# Mutating a minibinder against a bacterial DNA alkylation repair protein

The target was a bacterial DNA alkylation repair protein, possibly a single domain of it.

Target sequence: MQLSEVMQELEGYANPNTKRIYTNHGAREPIFGVRVGDLKKIVKKVKADHELSLRLFETGNVDAMYLAGLIAEPKRMTPDLLRTWARQAYWYMVSEYSVAGVAAEGSHGWELGLEWIEAPEDHVSSCGWATLGALLSLRRDEDLDLTAISGLMRRVEETIAEAPNRTRYTMNNFVICVGCYVAPLLDEARAVAARIGKVSVDMGGTACKVPFAPDYIEKVVSMGRVGKKRKKARC

Starting binder: DDDDEDELLRPAASFLRFTFGEDSELTERALAIAREFLKEEGDFDSDDDSDFIFFDSLIQRVGWFLTDDDEEELRRR

Modelled complex:
């Protein structure tokens, strides 16, 4: 499908209530307000298309940017393309899920995640921690640097209280991801989660709460799913 | 059929109770919204979609739609 045809389909799925909700949670114009389920109807038609994904993202339309992540070809994303996406992903649903998911599935996610967590911009550093968390869900433990991951958990513990708002959210999620996906580090993740305790994040007027990391780790333990890896990071 | 939907939603229900608390009214509203999202999205994979990263993405969107206006809109559908 051509860019203009996809943009026309997105506009056809415009939902005023969804647009209002997304806008209440940080999305800005241009936006149609397209539910994720309707994006996935377009994904079924397009499947994967690297060039179209780049064109969609650069429109700056929030729904197009999220769709760009879903149809991306992660192995074709260069570090410079992903750096551009991370800088432009001002809305945390695009930053923490679209960009982070594509980066984690690609060839550069570890290096970029480590680069991005040093960024002063909240949406970039939050993307960095989300990317590193998603990587833990995708890579076998023998392909992970367990010493580096342990060091990153210590850094979360030492710095989370002073981190920017969304970065606190994805730092907390990173510790949960260690407990859920990296079985050799489960007990360390439990201990770090307990010492961090309750993490405060401004969630923008939602019933959703910040996950309490000890409870979420123990939930995954009770399900017998510790160390179970995913086939994809994107949702 | 509610039983088929409950089977599809069973892993999500456990995480939703952690996220929205023990309040049965809030949790039931969250389950209704989650049920609609999972039906619309159509690619639920119980092995992949029963883990933390999937639930985190779903749960945040569910929480956005739990406002009074969103509850009224969902009831109209």
């Amino acid at each position: 499908m051509q860019l203009s045809e996809v943009m026309q389909e997105l506009e056809g799925y415009a939902n005023p209530n969804t647009k209002r909700i997304y806008t209440n949670h940080g999305a800005r114009e241009p936006i149609f307000g397209v539910r994720v389920g309707d994006l996935k109807k377009i994904v079924k038609k397009v499947k994967a298309d690297h060039e179209l994904s780049l064109r969609l993202f650069e429109t700056g339309n929030v729904d197009a940017m999220y769709l760009a992540g879903l149809i991306a070809e992660p192995k074709r994303m260069t570090p410079d393309l992903l750096r551009t996406w991370a800088r432009q992903a001002y809305w945390y649903m695009v930053s923490e899920y679209s960009v982070a998911g594509v980066a984690a599935e690609g060839s550069h996610g570890w290096e970029l995640g480590l680069e991005w967590i040093e960024a002063p911009e909240d949406h970039v550093s939050s993307c960095g921690w989300a990317t590193l968390g998603a990587l833990l869900s995708l890579r076998r433990d023998e392909d992970l640097d367990l010493t580096a991951i342990s060091g990153l958990m210590r850094r979360v513990e030492e710095t989370i209280a002073e981190a920017p708002n969304r970065t606190r959210y994805t730092m907390n999620n990173f510790v949960i991801c260690v407990g859920c996906y990296v079985a050799p580090l489960l007990d360390e993740a439990r201990a770090v989660a307990a010492r961090i305790g309750k993490v405060s994040v401004d969630m923008g007027g939602t019933a959703c709460k910040v996950p309490f990391a000890p409870d979420y780790i123990e939930k995954v333990v009770s399900m017998g799913r510790v160390g179970k890896k995913r086939k994809k990071a994107r949702c | 059929d509610d039983d088929d939907e409950d089977e599809l939603l069973r892993p999500a229900a456990s995480f939703l109770r952690f996220t929205f608390g023990e309040d049965s009214e809030l949790t039931e509203r969250a389950l209704a919204i989650a049920r609609e999202f999972l039906k619309e999205e159509g690619d639920f994979d119980s092995d992949d979609d029963s883990d933390f990263i999937f639930f985190d993405s779903l749960i945040q969107r569910v929480g956005w739609f739990l406002t009074d206006d969103d509850e009224e809109e969902l009831r109209r559908r």

All structures and binding effects here were predicted by computation, not measured experimentally.

## 1. Asp43→Glu and Phe52→Ile

The mutant with Asp43→Glu and Phe52→Ile was dropped, as it was predicted to bind far worse than the starting design, which remained the template for further mutations. In the binder's third helix, Phe52 had nestled among target Asn173, Ile176, Cys177, Pro211 and Tyr216; isoleucine rested only against target Cys180. The loop mutation at 43 lost a salt bridge to target Lys40, and the binder shifted. Either mutation could have been responsible.

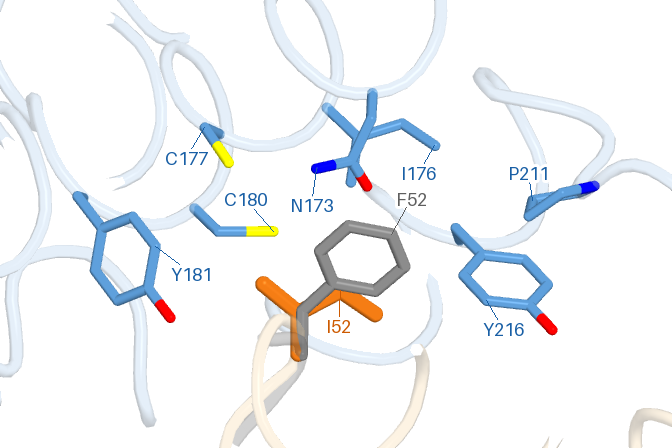
Phe52→Ile, with the old side chain in gray, the new in orange, and target residues including Ile176, Cys180 and Tyr216 in blue. In every panel, a dashed line is a polar contact in that particular model; the text goes by what most predictions agree on, which may be fewer bonds.

## 2. Ser50→Ala

For this binder, Ser50→Ala was predicted to be roughly binding-neutral, and it was not kept. This loop serine had leaned against target Arg225. Alanine hydrogen-bonded to that arginine through its backbone, suggesting the hydroxyl was dispensable.

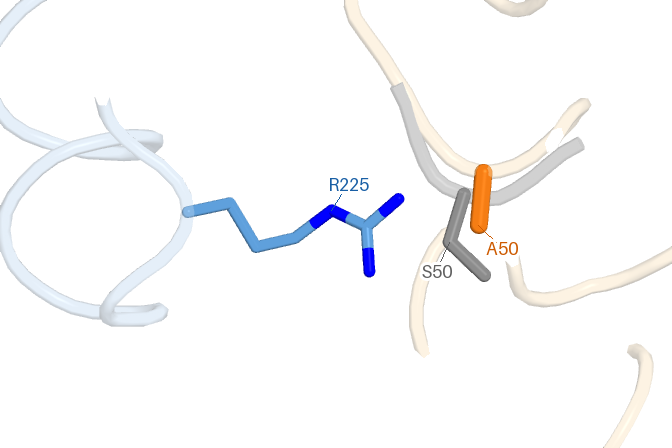
Ser50→Ala beside target Arg225.

## 3. Arg77→Asp

The Arg77→Asp mutant lost predicted affinity and was discarded. Neither residue at the binder's C-terminus held a steady target contact, so direct interactions did not explain the result. Elsewhere, binder Gln60 lost its hydrogen bond to target Arg166.

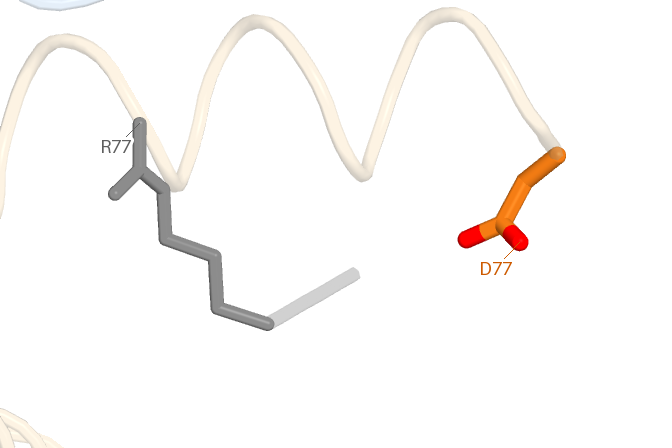
Arg77→Asp, with the old binder overlaid on the new pose and no target residue near enough to draw.

## 4. Ser57→Arg

Compared with the template, the binder carrying Ser57→Arg showed a gain in predicted affinity and became the new template. In the third helix, serine had touched target Tyr97 and Cys235. Arginine kept the tyrosine contact and hydrogen-bonded to the backbone of target Ala233. Its length probably helped by bringing a donor to a carbonyl beyond serine's reach.

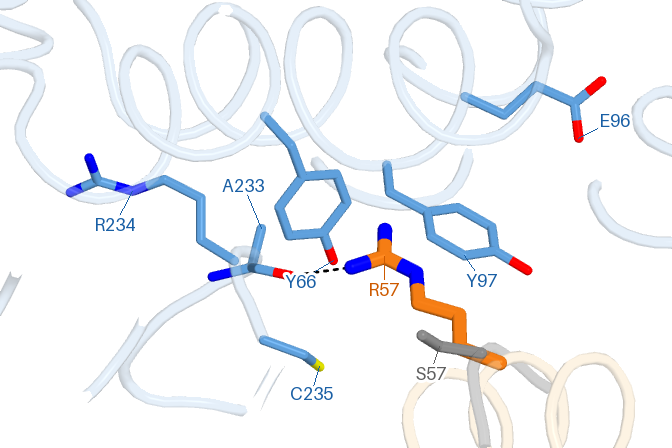
Ser57→Arg near target Tyr97, Ala233 and Cys235.

## 5. Gln60→Glu

Mutant Gln60→Glu was modelled as a weaker binder and set aside. This third-helix glutamine had hydrogen-bonded to target Tyr97 and Tyr169. Glutamate kept the first bond and formed a salt bridge with target Arg166, but let go of Tyr169. A neutral amide, which both donates and accepts hydrogen bonds, apparently suited the site better.

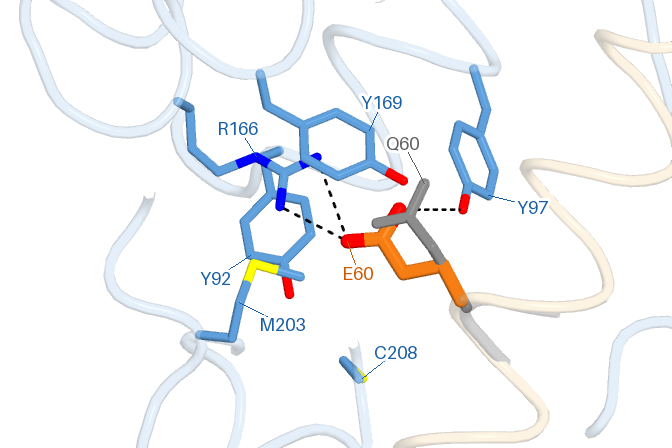
Gln60→Glu among target Tyr97, Arg166 and Tyr169.

## 6. Asp56→Leu

The Asp56→Leu mutant was rejected, with far worse predicted binding. From the third helix, aspartate had hydrogen-bonded to target Tyr169 and Asn173, whereas leucine merely lay against Asn173. Leucine branches similarly but has no polar side-chain atoms, so the lost bonds were the likely cause.

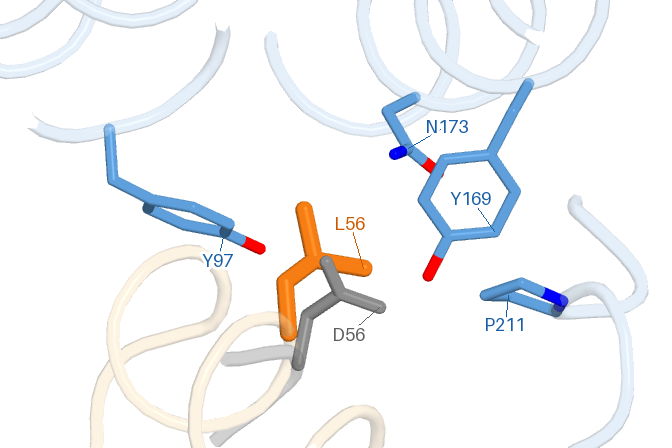
Asp56→Leu near target Tyr169 and Asn173.

## 7. Gln60→Ser and Asp68→Asn

Together, Gln60→Ser and Asp68→Asn hindered predicted binding, and neither was kept. The short serine only grazed target Tyr97 and Tyr169, losing glutamine's hydrogen bonds. Farther along the third helix, position 68 went from marginal contact to hydrogen bonding with target Arg20 and Asn24, which seemingly did not compensate.

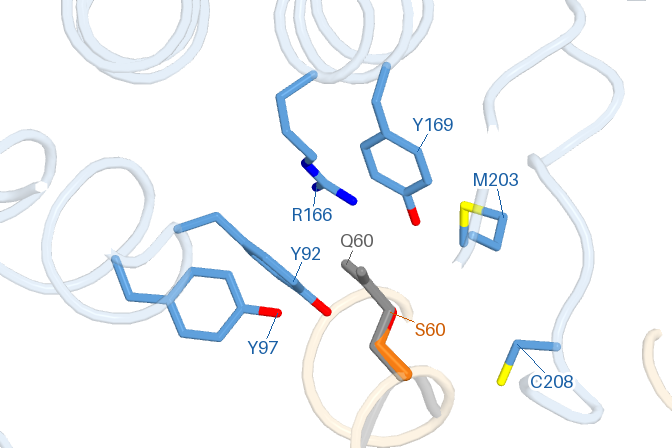
Gln60→Ser near target Tyr97 and Tyr169.

## 8. Glu40→Leu and Phe52→Trp

The mutant with Glu40→Leu and Phe52→Trp lost a great deal of predicted affinity and was dropped. It could not be placed reliably on the target, so its contacts were unknown. Leucine removed the second-helix charge that had paired with target Arg35, and tryptophan may have overfilled phenylalanine's site, but neither effect was isolated.

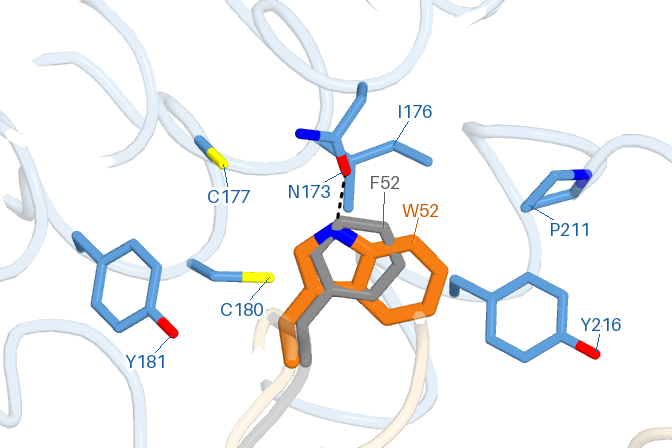
Phe52→Trp with target Ile176, Cys177 and Tyr216.

## 9. Asp48→Glu and Trp64→Glu

Relative to the template, the binder carrying Asp48→Glu and Trp64→Glu showed a loss of predicted affinity and was discarded. Loop position 48 released target Arg230 and Lys231. In the third helix, Trp64 had covered target Ile21, Tyr22, His25, Trp91, Tyr92 and Met93; of these, glutamate retained His25 and Tyr92. A charge plausibly sat poorly on this largely nonpolar patch, although the loop mutation may have contributed.

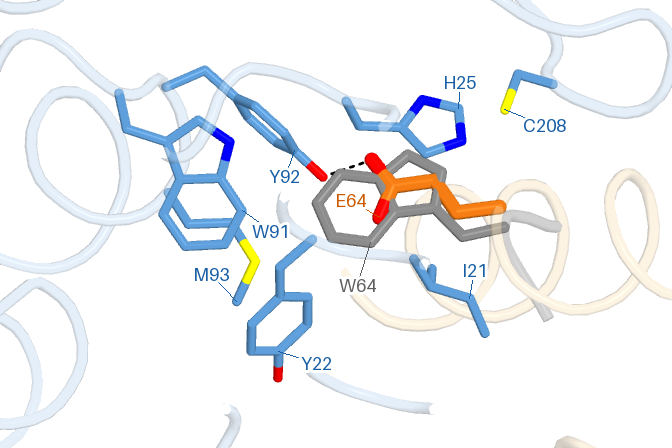
Trp64→Glu among target Tyr22, His25, Trp91 and Tyr92.

## 10. Phe37→Tyr and Asp49→Ser

The mutant with Phe37→Tyr and Asp49→Ser behaved in the model as a severely compromised binder and was rejected. In the second helix, Phe37 had rested against target Arg35, while tyrosine only brushed target Val36. Loop position 49 lost its salt bridge to target Arg230. The two effects could not be separated.

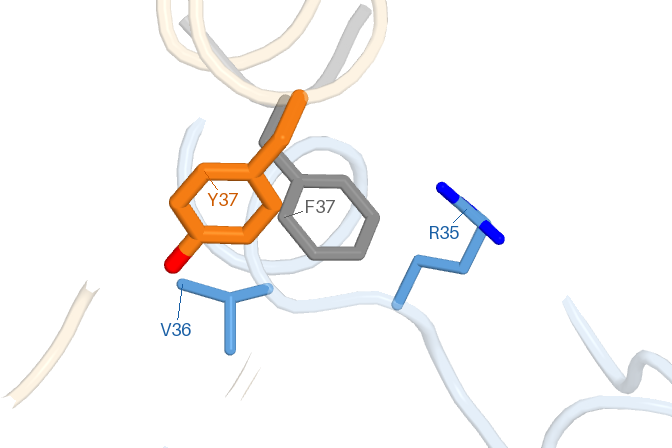
Phe37→Tyr beside target Arg35 and Val36.

## 11. Glu40→Asp and Phe54→Tyr

The mutant with Glu40→Asp and Phe54→Tyr was dropped, being expected to bind far worse. Aspartate preserved the salt bridge to target Arg35, and third-helix position 54 scarcely met the target with either ring. These local contacts did not explain so large a loss, though binder Trp64 also gave up its hydrogen bond to target His25.

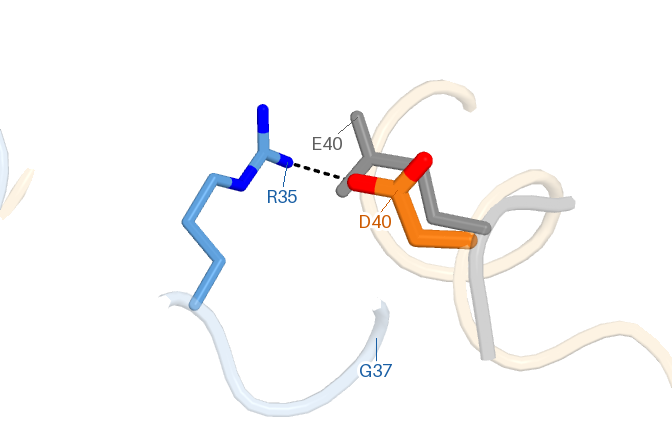
Glu40→Asp beside target Arg35 and Gly37.

## 12. Ser14→Glu

Ser14→Glu was computed to be about binding-neutral, leaving the template unchanged. In the first helix, a hydrogen bond to target Lys219 became a salt bridge. The cost of drawing charges out of water may have offset their attraction.

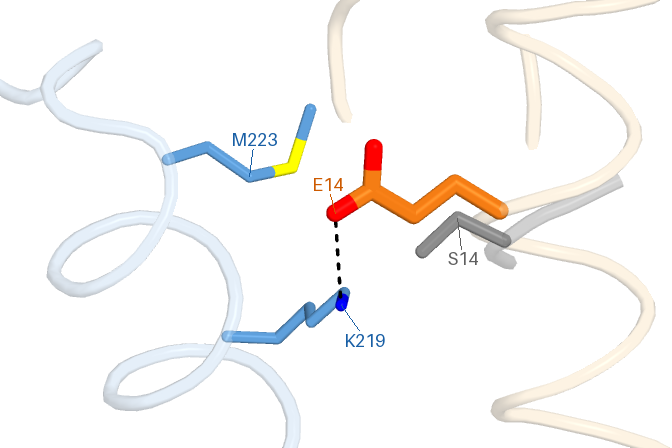
Ser14→Glu near target Lys219 and Met223.

## 13. Glu36→Arg and Glu40→Ala

The mutant with Glu36→Arg and Glu40→Ala lost predicted affinity and was set aside. In the second helix, Glu36 had skimmed target Arg35 and Glu40 had paired with it; neither replacement held a steady contact. Binder Glu41 took over the salt bridge, but a less acidic helix probably complemented this basic region less well.

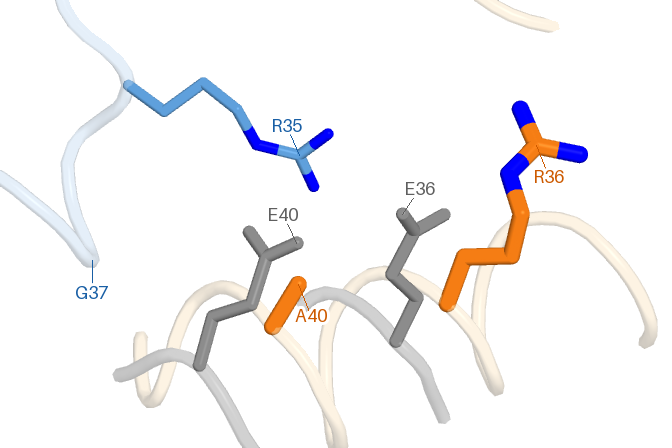
Glu36→Arg and Glu40→Ala with target Arg35 and Gly37.

## 14. Ser50→Ala and Trp64→Met

Against the template, the binder carrying Ser50→Ala and Trp64→Met showed higher predicted affinity, so both mutations joined Arg57 in a new template. Position 50 kept its backbone hydrogen bond to target Arg225. Methionine settled against target Tyr22, His25 and Tyr92, without tryptophan's hydrogen bonds or broader coverage.

Ser50→Ala alone had appeared neutral, albeit on an earlier template, making Met64 the likelier contributor. Its flexible, nonpolar chain may have fitted more comfortably, although the contacts alone did not explain the gain.

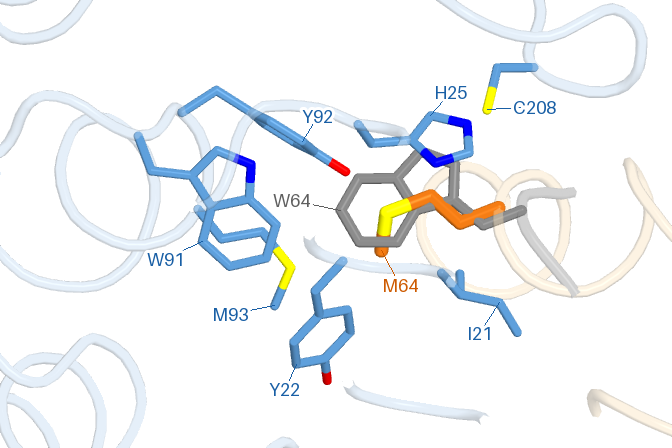
Trp64→Met among target Tyr22, His25 and Tyr92.

## 15. Asp56→Leu

On the updated template, mutant Asp56→Leu was modelled as a much weaker binder and rejected. The hydrogen bonds to target Tyr169 and Asn173 vanished again, the binder shifted, and leucine only grazed target Tyr97. This supported reading Asp56 as a polar anchor.

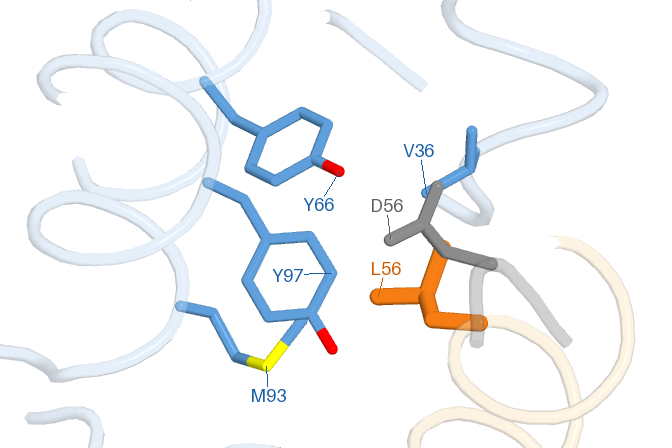
Asp56→Leu near target Met93 and Tyr97, with the old binder overlaid on the new pose.

## 16. Asp56→Leu and Asp68→Lys

Combining Asp56→Leu with Asp68→Lys hindered predicted binding, and the template stood. Leucine traded aspartate's hydrogen bonds for contact with target Asn173 and Pro211. Position 68 lost a salt bridge to target Arg20 but formed a backbone hydrogen bond with target Gly205. Binder Gly63 and Leu66 likewise bonded to the backbone of target Ala207, perhaps making the loss milder than with Leu56 alone.

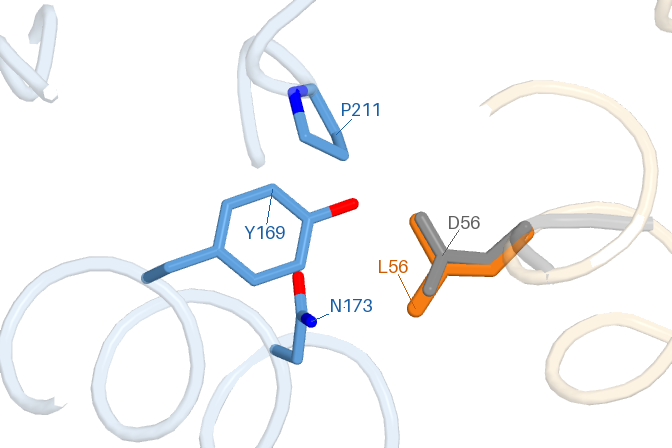
Asp56→Leu with target Tyr169, Asn173 and Pro211.

## 17. Phe18→Leu and Glu40→Asp

The mutant with Phe18→Leu and Glu40→Asp roughly kept its predicted affinity and was not adopted. In the first helix, leucine retained phenylalanine's contacts with target Asp215 and Tyr216, while binder Asp40 still paired with target Arg35. This tolerance cast suspicion on Phe54→Tyr in mutant 11, though neither mutation there was tested alone.

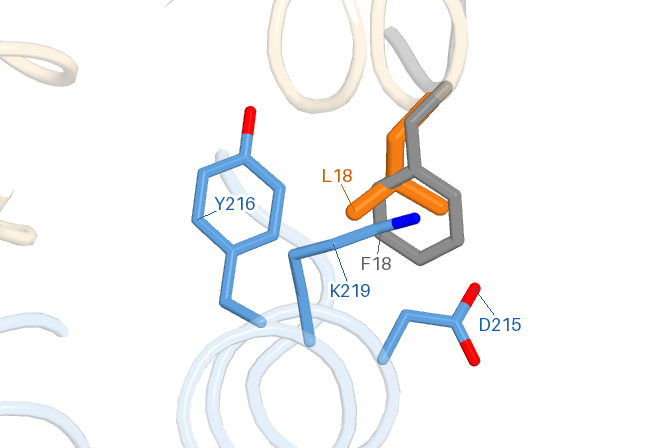
Phe18→Leu beside target Asp215, Tyr216 and Lys219.

## 18. Phe52→Pro and Asp56→Leu

Compared with the template, the binder carrying Phe52→Pro and Asp56→Leu showed lower predicted affinity and was discarded. Proline sat against target Cys180, Tyr181 and Val220, while leucine took over phenylalanine's former partners, target Asn173, Ile176 and Tyr216. This repacking may have softened the loss, but did not restore aspartate's hydrogen bonds.

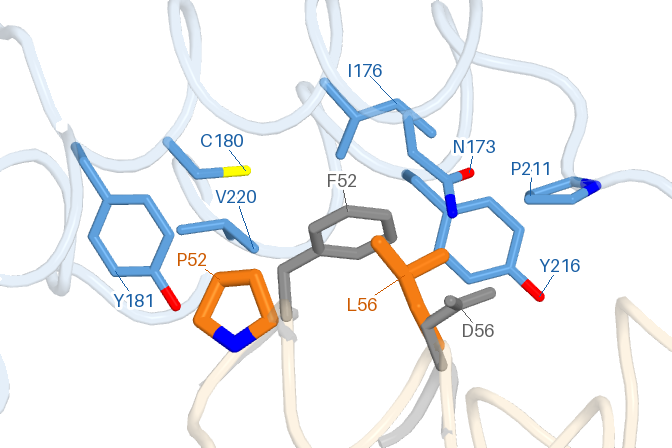
Phe52→Pro and Asp56→Leu among target Asn173, Ile176, Cys180 and Tyr216.

## What the predictions favor

The best design was mutant 14, carrying Ser50→Ala, Ser57→Arg and Trp64→Met. It was predicted to bind far better than the starting design, with a confidently modelled interface.

Final binder: DDDDEDELLRPAASFLRFTFGEDSELTERALAIAREFLKEEGDFDSDDDADFIFFDRLIQRVGMFLTDDDEEELRRR

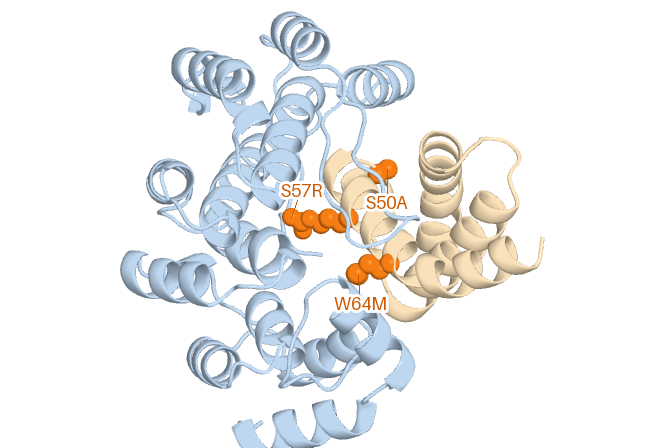
The final complex, with the target in pale blue, the binder in pale orange, and its Ala50, Arg57 and Met64 side chains as orange spheres.

The binder's third helix carried the core of the modelled interface. There the predictions favor phenylalanine at 52 against target Ile176, Cys177 and Tyr216, aspartate at 56 bonding to target Tyr169 and Asn173, and glutamine at 60 bonding to target Tyr97 and Tyr169. They also favor a long donor at 57, reaching the backbone of target Ala233, and probably a flexible nonpolar residue at 64.

Around this core, they favor retaining binder Phe37 and an acid at 40 near target Arg35, along with the acidic loop facing target Arg230 and Lys231. Binder positions 14, 18 and 50 appeared tolerant of the mutations tried. The predictions most clearly disfavor leucine at 56, and also disfavor acids at 60 and 77. With less certainty, because these came in paired mutations, they argue against replacing Phe52, placing glutamate at 64 or tyrosine at 54, and stripping negative charge from the second helix or loop.